Side-chain changes in a nanobody against a MobA-like protein

The target is a MobA-like NTP transferase domain-containing protein from Asticcacaulis.

Target sequence: MLPAVIVLAAGLSRRFGDADKLMALLRGRPMVAHVLDTVRAVEAGQRVVVTQAGSGVLALAEGFDVVVNPDPEAGMGLSIALGVAALRPDVEAVFFALGDMPFVETSVFGVLAAVEADIVVPEYDGRQGHPVLFRRACFEELRRLDGQAGARRVIENGWYNVTILGMPGNGGLIDLDTPEDFDR

Starting nanobody, numbered sequentially along the chain: QVQLVESGGGLVQAGDSLTLSCAASGRTLDVLTMGWFRQHPGKEREFVASIQLISGKTYYADSVKGRFTISRDDVKNMVYLQMNSLKPEDTAVYYCAASFIQRADGYMENPNYWGQGTQVTVSS

Structure prediction before any mutation:
């Protein structure tokens, strides 16, 4: 079965004031649109985007199941849990992609999906990055995440086979957080 | 934190029309999809219709297409199911449902909130 992809797109950046940084223009298009377009090009069994009420992401989410996180300030753990809860029963693996990391390439997903492990973590220039692949064995624990806990707790708890795979480039390390970052 | 209250059920004859209403209250800003399910005696709940609250797009089960229409009133936080040309096989308890998930295919799976249900009985 083809993996699902969950795009995590809930939250506000205070470095943008009250503006939604995901909607800030990068090369003439909203930053999150780059991520959504990349994920649309992935051969995926299901595409999910987790966002928040009133977000401009909703208008860009064609081809995605949309999930609203009612408490996006609680941290990324709730977004992950809600995204996994929206997966169809036959999904055997899921990637998490971040809505503020527009430089991840589509080809990375296929390379990571070919690795047999419970968790596959890409490594770019010695640093672990994104997207991260989780197989079904992890799903119950991912569903239990809340608040500030992210997927790292699941990666590091010692219960799962984790493979770290070296990747070329650095697109999976780059998130855009401040207006100055958008000059890339 | 969303409450759903259905109304408008009752006993009608085959060929009649009936309108069901669903009032939503509570924290409704997070709701992306509302819809209707029905449960025949001894059966599981089945999807009837949905409406996506932002786009206004509607979706229908094959068994009700052309006869049922789902609509909404944003000001009143109301969703309606207009049921025309009713048949005895439409006899069921009808449930309003709400979800903070919008599926790309329009169907609702595992809605987050349910109403208590309203009986529709269609006599021949």
């Amino acid at each position: 079965m083809l993996p699902a992809v969950i795009v995590l797109a809930a939250g506000l950046s205070r470095r943008f004031g009250d503006a939604d940084k995901l909607m800030a223009l990068l090369r003439g298009r909203p930053m999150v649109a780059h991520v959504l377009d990349t994920v649309r090009a992935v051969e995926a069994g299901q595409r999910v985007v987790v966002t928040q009420a009133g977000s401009g992401v909703l208008a860009l989410a064609e081809g995605f199941d949309v999930v609203v996180n009612p408490d996006p300030e609680a941290g990324m753990g709730l977004s992950i849990a809600l995204g996994v809860a929206a997966l169809r029963p036959d999904v055997e693996a899921v990637f998490f992609a971040l809505g503020d990391m527009p430089f991840v390439e589509t080809s990375v997903f296929g390379v990571l999906a070919a690795v047999e492990a419970d968790i596959v973590v890409p490594e770019y220039d010695g640093r672990q990055g994104h997207p991260v692949l989780f197989r079904r064995a992890c799903f119950e624990e991912l569903r239990r995440l809340d608040g500030q806990a992210g997927a790292r707790r699941v990666i590091e708890n010692g219960w799962y086979n984790v493979t770290i795979l070296g990747m070329p480039g650095n697109g999976g390390l780059i998130d855009l957080d401040t207006p100055e970052d958008f000059d890339r | 934190q969303v409450q759903l209250v259905e109304s408008g059920g009752g006993l009608v004859q085959a060929g009649d029309s009936l309108t069901l209403s669903c009032a939503a209250s509570g924290r409704t800003l997070d709701v992306l999809t509302m819809g209707w399910f029905r449960q025949h005696p001894g059966k599981e709940r089945e999807f009837v219709a949905s409406i996506q609250l932002i786009s206004g797009k509607t979706y229908y089960a094959d068994s009700v297409k052309g006869r049922f229409t789902i609509s909404r009133d944003d000001v009143k936080n109301m969703v309606y199911l207009q049921m025309n040309s009713l048949k005895p096989e439409d006899t069921a308890v009808y449930y309003c449902a709400a979800s903070f998930i919008q599926r790309a295919d329009g169907y609702m799976e595992n809605p987050n909130y349910w109403g208590q249900g309203t009986q529709v009985t269609v006599s021949s």

All structures and effects on binding here are computed predictions, not laboratory measurements.

Problem: The binder's Leu32, in CDR1, rests against target Leu58, Val66 and Val68. With valine in place of Leu32, is predicted binding stronger or weaker?

Solution: Stronger, and this candidate becomes the baseline. Valine keeps Leu58 and Val68 but loses Val66, while the binder's Ile54, in CDR2, now meets Leu58. The shorter side chain may let the loops settle closer to this hydrophobic patch.

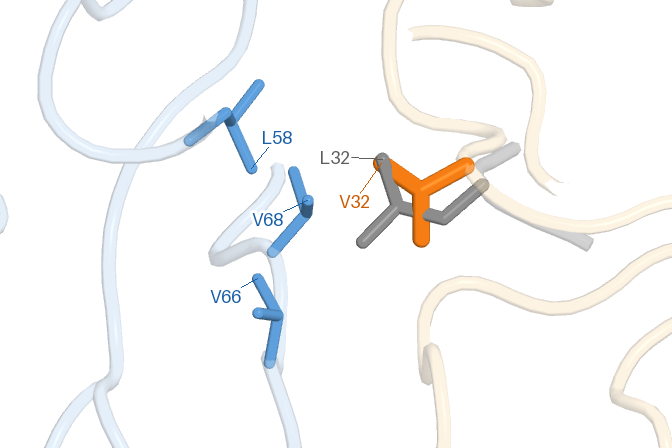
Valine (orange) in place of Leu32 (gray), with target Leu58, Val66 and Val68 (blue). Each close-up shows one of several predicted models, with close polar atoms joined by dashes; the text goes by what most predictions agree on, which may be fewer bonds.

Problem: The binder's Arg27, in CDR1, grazes target Pro70. Where does lysine in place of Arg27 belong: stronger, weaker or unchanged?

Solution: Unchanged in the prediction, so the baseline stays. Lysine also grazes Pro70, and one long cation probably serves like another here.

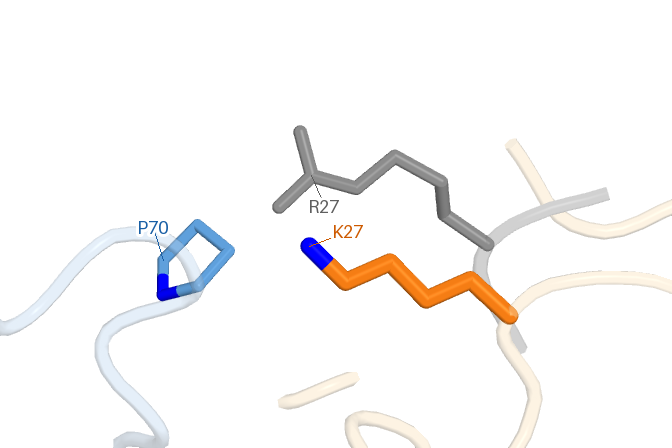
Lysine in place of Arg27, with target Pro70.

Problem: Binder Val32 touches target Leu58 and Val68, and binder Ile54 touches Leu58. Binder Phe100, in CDR3, shares a backbone hydrogen bond with Val68. Would leucine in place of Val32, valine in place of Ile54 and tryptophan in place of Phe100 give a better binder?

Solution: No, an equivalent one is predicted, and the baseline stays. Leu32 contacts target Val66 and Val68, and Val54 keeps Leu58. Trp100 retains the bond and adds target Pro70 and Leu82. Gains and losses may cancel.

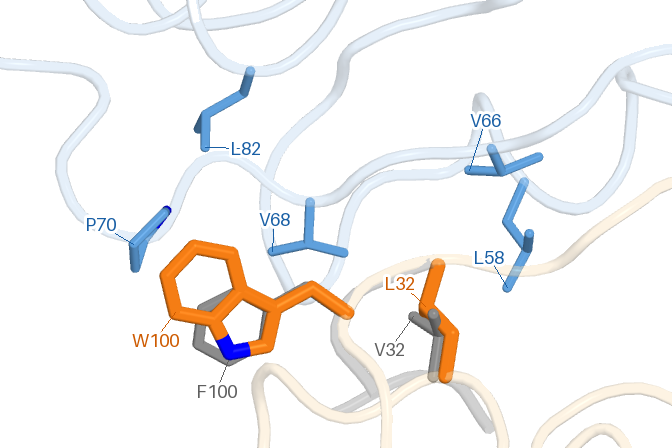
Tryptophan in place of Phe100 and leucine in place of Val32, with target Val66, Val68, Pro70 and Leu82.

Problem: Binder Leu29, in CDR1, brushes target Ala53, while binder Ile54 leans on target Leu58. Which way does affinity move with tyrosine in place of Leu29 and proline in place of Ile54?

Solution: Neither way, as modelled, so neither change is kept. Tyrosine lies against Ala53 and hydrogen-bonds to its backbone, but proline hardly reaches Leu58, perhaps offsetting that gain.

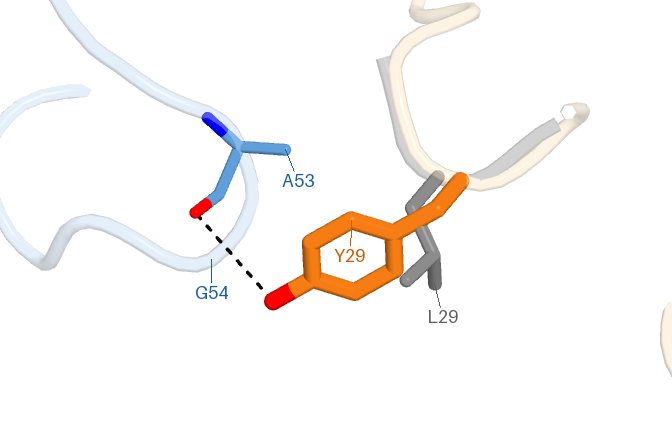
Tyrosine in place of Leu29, with target Ala53 and Gly54.

Problem: Binder Leu29 skims target Ala53, binder Val32 meets target Leu58 and Val68, and CDR3's Tyr107 has no lasting partner. For tighter binding, is it worth making proline in place of Leu29, leucine in place of Val32 and arginine in place of Tyr107?

Solution: Probably not; computed binding is similar, and the baseline stays. Leucine adds target Val66, proline still skims Ala53, and arginine finds no steady partner, so the interface seems little altered.

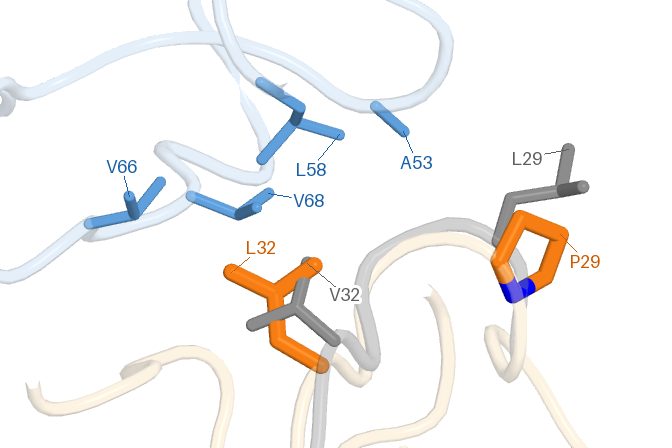
Leucine in place of Val32 and proline in place of Leu29, with target Ala53, Leu58, Val66 and Val68.

Problem: Binder Arg27 grazes target Pro70, CDR1's Asp30 sits against target Val68 and Pro70, and CDR3's Ile101 covers target Val67. Is a candidate with lysine in place of Arg27 and glycine in place of both Asp30 and Ile101 stronger or weaker?

Solution: Weaker by prediction, and it is dropped. Lysine loses contact and the glycines touch only faintly. Binder Leu29 settles on target Ala53, but binder Arg103 loses its salt bridge to target Asp65 and its hydrogen bond to target Ala86's backbone. The glycines probably cost packing and loosen the loops.

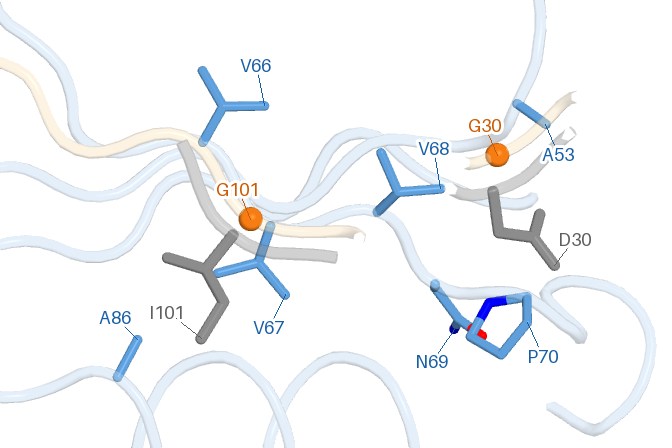
Glycine in place of Asp30 and Ile101, with target Ala53, Val67, Val68 and Pro70.

Problem: Binder Leu29 just reaches target Ala53, and binder Val32 nestles against target Leu58 and Val68. How would you sort phenylalanine in place of Leu29 with tyrosine in place of Val32: stronger, weaker or unchanged?

Solution: Far weaker in the prediction, so the baseline stays. No reliable bound arrangement emerges. Tyrosine may be too bulky for valine's niche, though neither change is tested alone.

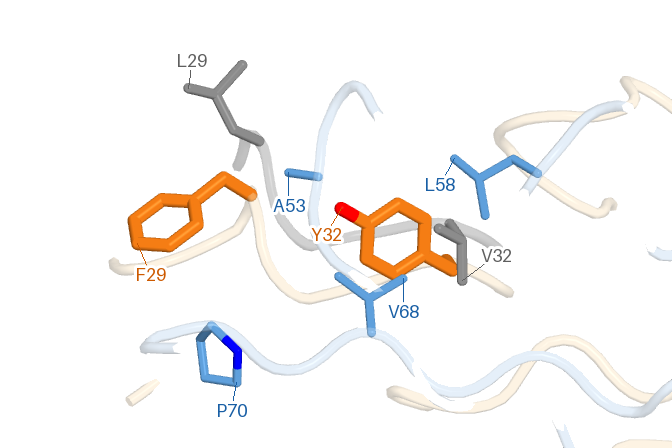
Tyrosine in place of Val32 and phenylalanine in place of Leu29, with target Ala53, Leu58 and Val68.

Problem: Binder Arg103, in CDR3, forms a salt bridge with target Asp65 and bonds to target Ala86's backbone. Would ordering valine in place of Arg103 get you a better binder?

Solution: No, a far worse one is predicted, and arginine stays. The nanobody cannot be placed with confidence. Short, nonpolar valine presumably cannot replace arginine's reach or bonding.

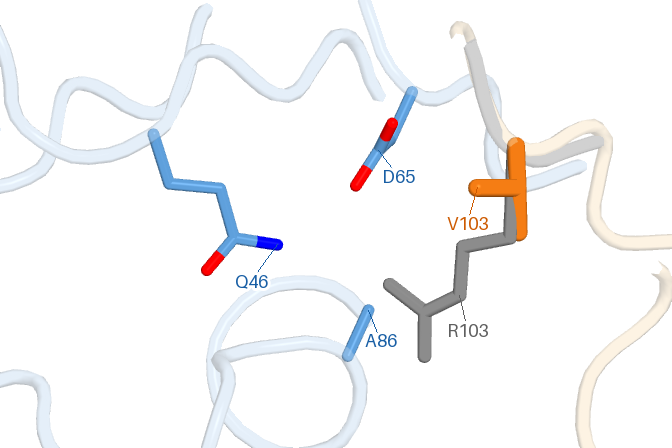
Valine in place of Arg103, with target Gln46, Asp65 and Ala86.

Problem: Binder Arg27 and Leu29 brush target Pro70 and Ala53 respectively, and binder Ile101 covers target Val67. Where does affinity go with proline in place of Arg27, serine in place of Leu29 and lysine in place of Ile101?

Solution: Downward, as computed, and the baseline stays. Proline loses contact, serine brushes Ala53 and lysine keeps Val67. Binder Arg103 again loses its bonds, so a charged neighbour may unsettle CDR3.

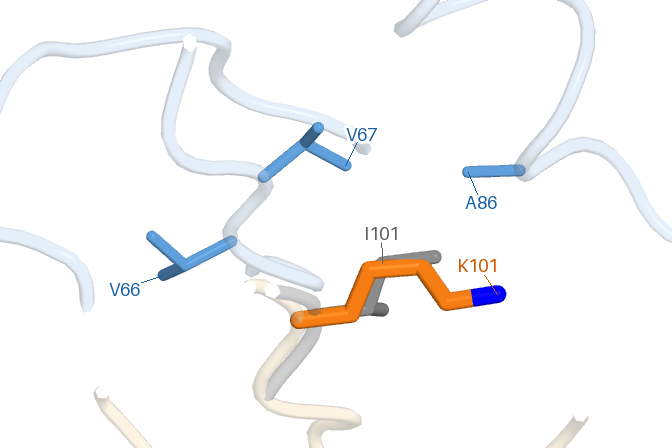
Lysine in place of Ile101, with target Val66, Val67 and Ala86.

Problem: Binder Phe100 holds target Val68 backbone to backbone. Is leucine in place of Phe100 worth synthesizing for tighter binding?

Solution: Yes, predicted binding improves, giving a new baseline. Leucine keeps the bond and adds contact with target Pro70, whose ring may suit its branched, nonpolar shape.

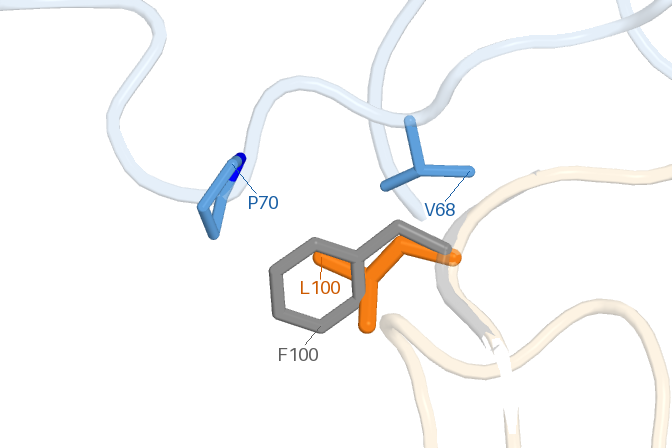
Leucine in place of Phe100, with target Val68 and Pro70.

Problem: Binder Gln102, in CDR3, pairs its backbone with that of target Val66. Does tryptophan in place of Gln102 make a stronger binder or a weaker one?

Solution: A weaker one is predicted, so glutamine stays. The backbone bond survives, and the contacts do not explain the loss.

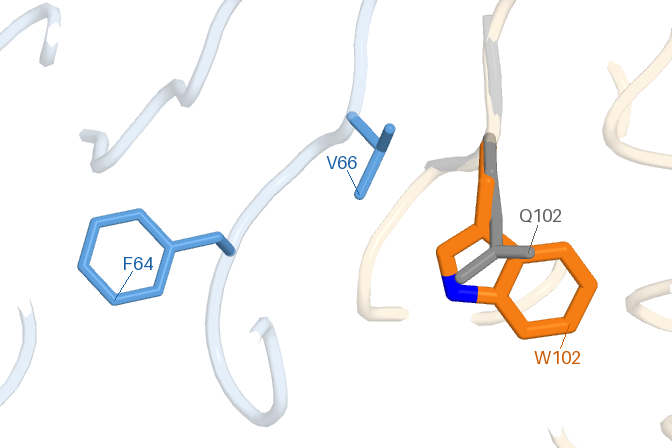
Tryptophan in place of Gln102, with target Phe64 and Val66.

Problem: Binder Asp30 and Leu100 engage target Val68 and Pro70, and binder Ile101 meets target Val67. Which bin takes glutamate in place of Asp30, valine in place of Leu100 and tyrosine in place of Ile101: stronger, weaker or unchanged?

Solution: Much weaker, as modelled, and none is kept. Glutamate touches only lightly, and valine keeps the backbone bond but loses Pro70. Tyrosine contacts target Asp65, Val67 and Ala86 and hydrogen-bonds to Asp65, while binder Arg103 loses its salt bridge. Thinner packing and competition for Asp65 may both contribute.

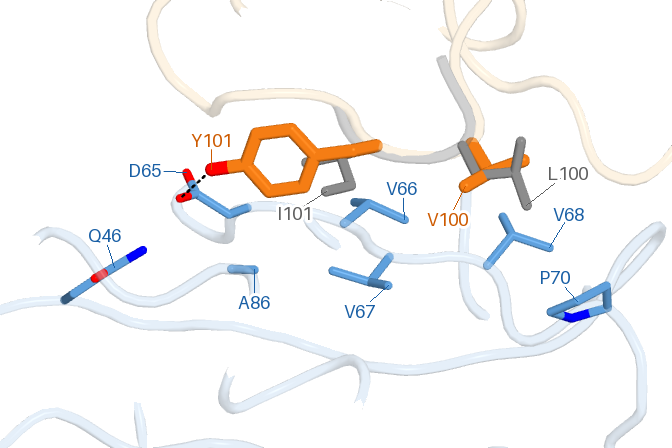
Tyrosine in place of Ile101 and valine in place of Leu100, with target Asp65, Val67, Pro70 and Ala86.

Problem: In the baseline, binder Arg103 pairs with target Asp65 but lies near target Arg88, another positive charge. Would asparagine in place of Arg103 give a better binder?

Solution: No, predicted binding is far worse, and the baseline stays. No dependable complex emerges. Asparagine removes the repulsion but is probably too short to fill this site.

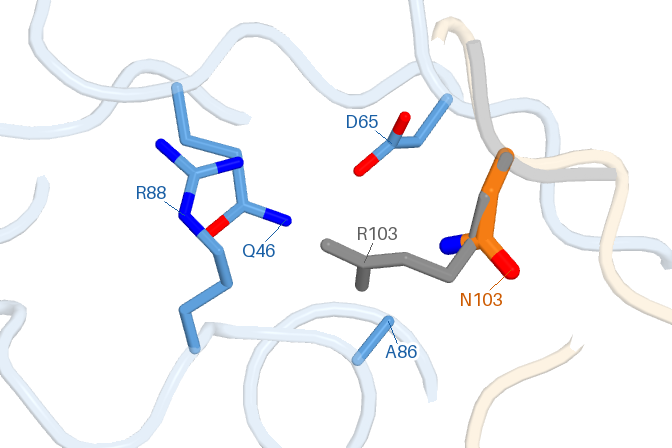
Asparagine in place of Arg103, with target Asp65, Ala86 and Arg88.

Problem: Binder Ile101 rests on target Val67, and binder Arg103 bridges to target Asp65 near Arg88. Which way does affinity shift with valine in place of Ile101 and tyrosine in place of Arg103?

Solution: Upward in the prediction, and both changes enter the baseline. Valine keeps Val67, while tyrosine lies against Asp65 and Arg88 and bonds to target Ala86's backbone. A large neutral side chain may fill the site without repulsion, though valine's share is unknown.

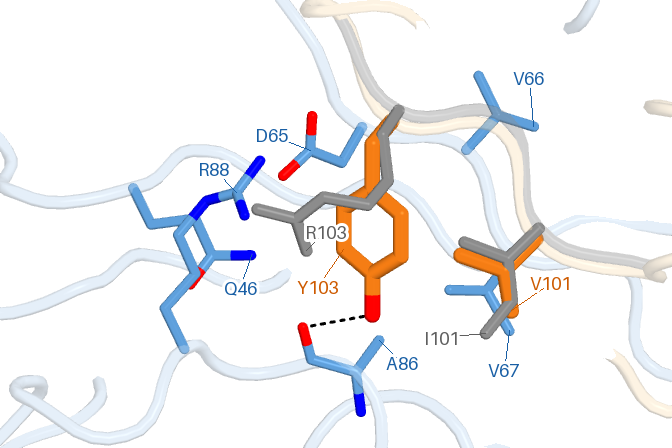
Tyrosine in place of Arg103 and valine in place of Ile101, with target Asp65, Val67, Ala86 and Arg88.

Problem: Binder Leu29 grazes target Ala53, while binder Ser55, in CDR2, and Tyr107 lack steady partners. Is a candidate with serine in place of Leu29, glycine in place of Ser55 and arginine in place of Tyr107 worth making?

Solution: Yes, tighter binding is expected, and it becomes the baseline. Ser29 grazes Ala53 and Gly55 stays unengaged. Arg107 lies against target Arg88 despite their like charges, while binder Tyr103 loses target Ala86 and Arg88. Arginines can stack, but these contacts do not clearly explain the gain.

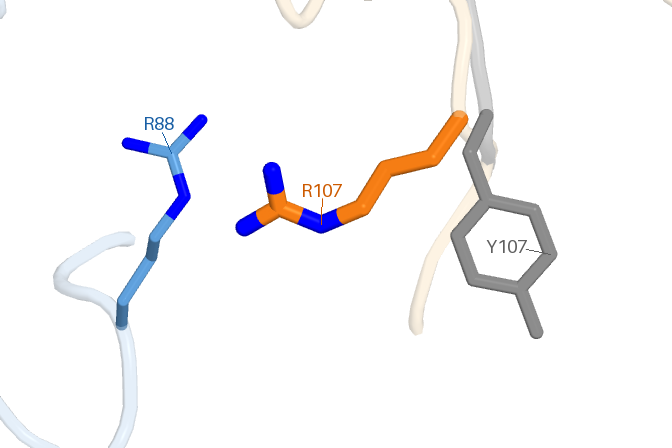
Arginine in place of Tyr107, with target Arg88.

Problem: Binder Val101 touches target Val67, and binder Gln102 bonds to target Val66's backbone. With isoleucine in place of Val101 and arginine in place of Gln102, is the binder stronger or weaker?

Solution: Weaker by prediction, so the baseline stays. Isoleucine keeps Val67. Arginine retains the backbone bond, lies along Val66 and bonds to the backbones of target Ala61 and Phe64, yet binder Arg107 loses its packing against target Arg88. As with tryptophan, a larger residue at 102 may strain the loop.

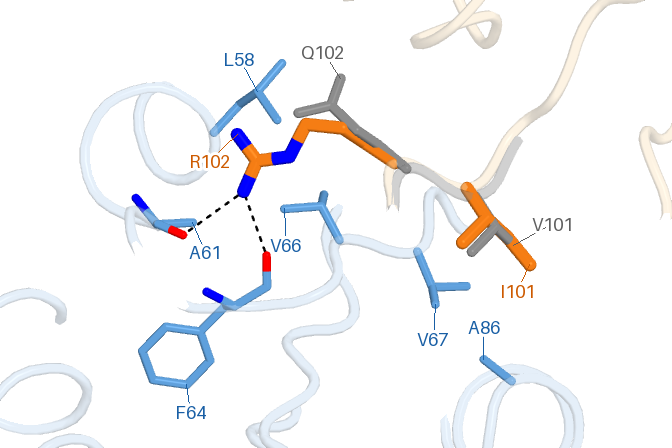
Arginine in place of Gln102 and isoleucine in place of Val101, with target Ala61, Phe64, Val66 and Val67.

The best design therefore carries Ser29, Val32, Gly55, Leu100, Val101, Tyr103 and Arg107. It is predicted to bind far better than the starting nanobody, with a confidently modelled interface.

Final sequence: QVQLVESGGGLVQAGDSLTLSCAASGRTSDVVTMGWFRQHPGKEREFVASIQLIGGKTYYADSVKGRFTISRDDVKNMVYLQMNSLKPEDTAVYYCAASLVQYADGRMENPNYWGQGTQVTVSS

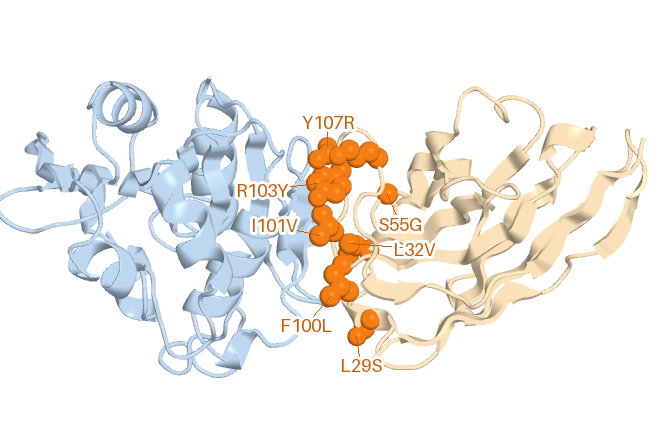
The final complex, with the target pale blue, the binder pale orange and the changed side chains as orange spheres.

What does this target want? The predictions favor a CDR3 whose backbone, at positions 100, 102 and 104, hydrogen-bonds along the target strand at Val68, Val66 and Asp65. Modest nonpolar side chains surround that pairing: binder Leu100 on target Pro70, Val101 on target Val67, Val32 on target Val68 and Ile54 on target Leu58. Binder Asp30 stays against Val68 and Pro70, and binder Asp105 keeps a salt bridge to target Arg88. Position 103 appears to need reach and hydrogen-bonding ability, as tyrosine or arginine supplies, more than charge.

The predictions disfavor short side chains at binder position 103 and bulkier replacements for Gln102. Less certainly, since these come with other changes, they disfavor tyrosine at 32, glycine or glutamate at 30, and glycine, lysine or tyrosine at 101.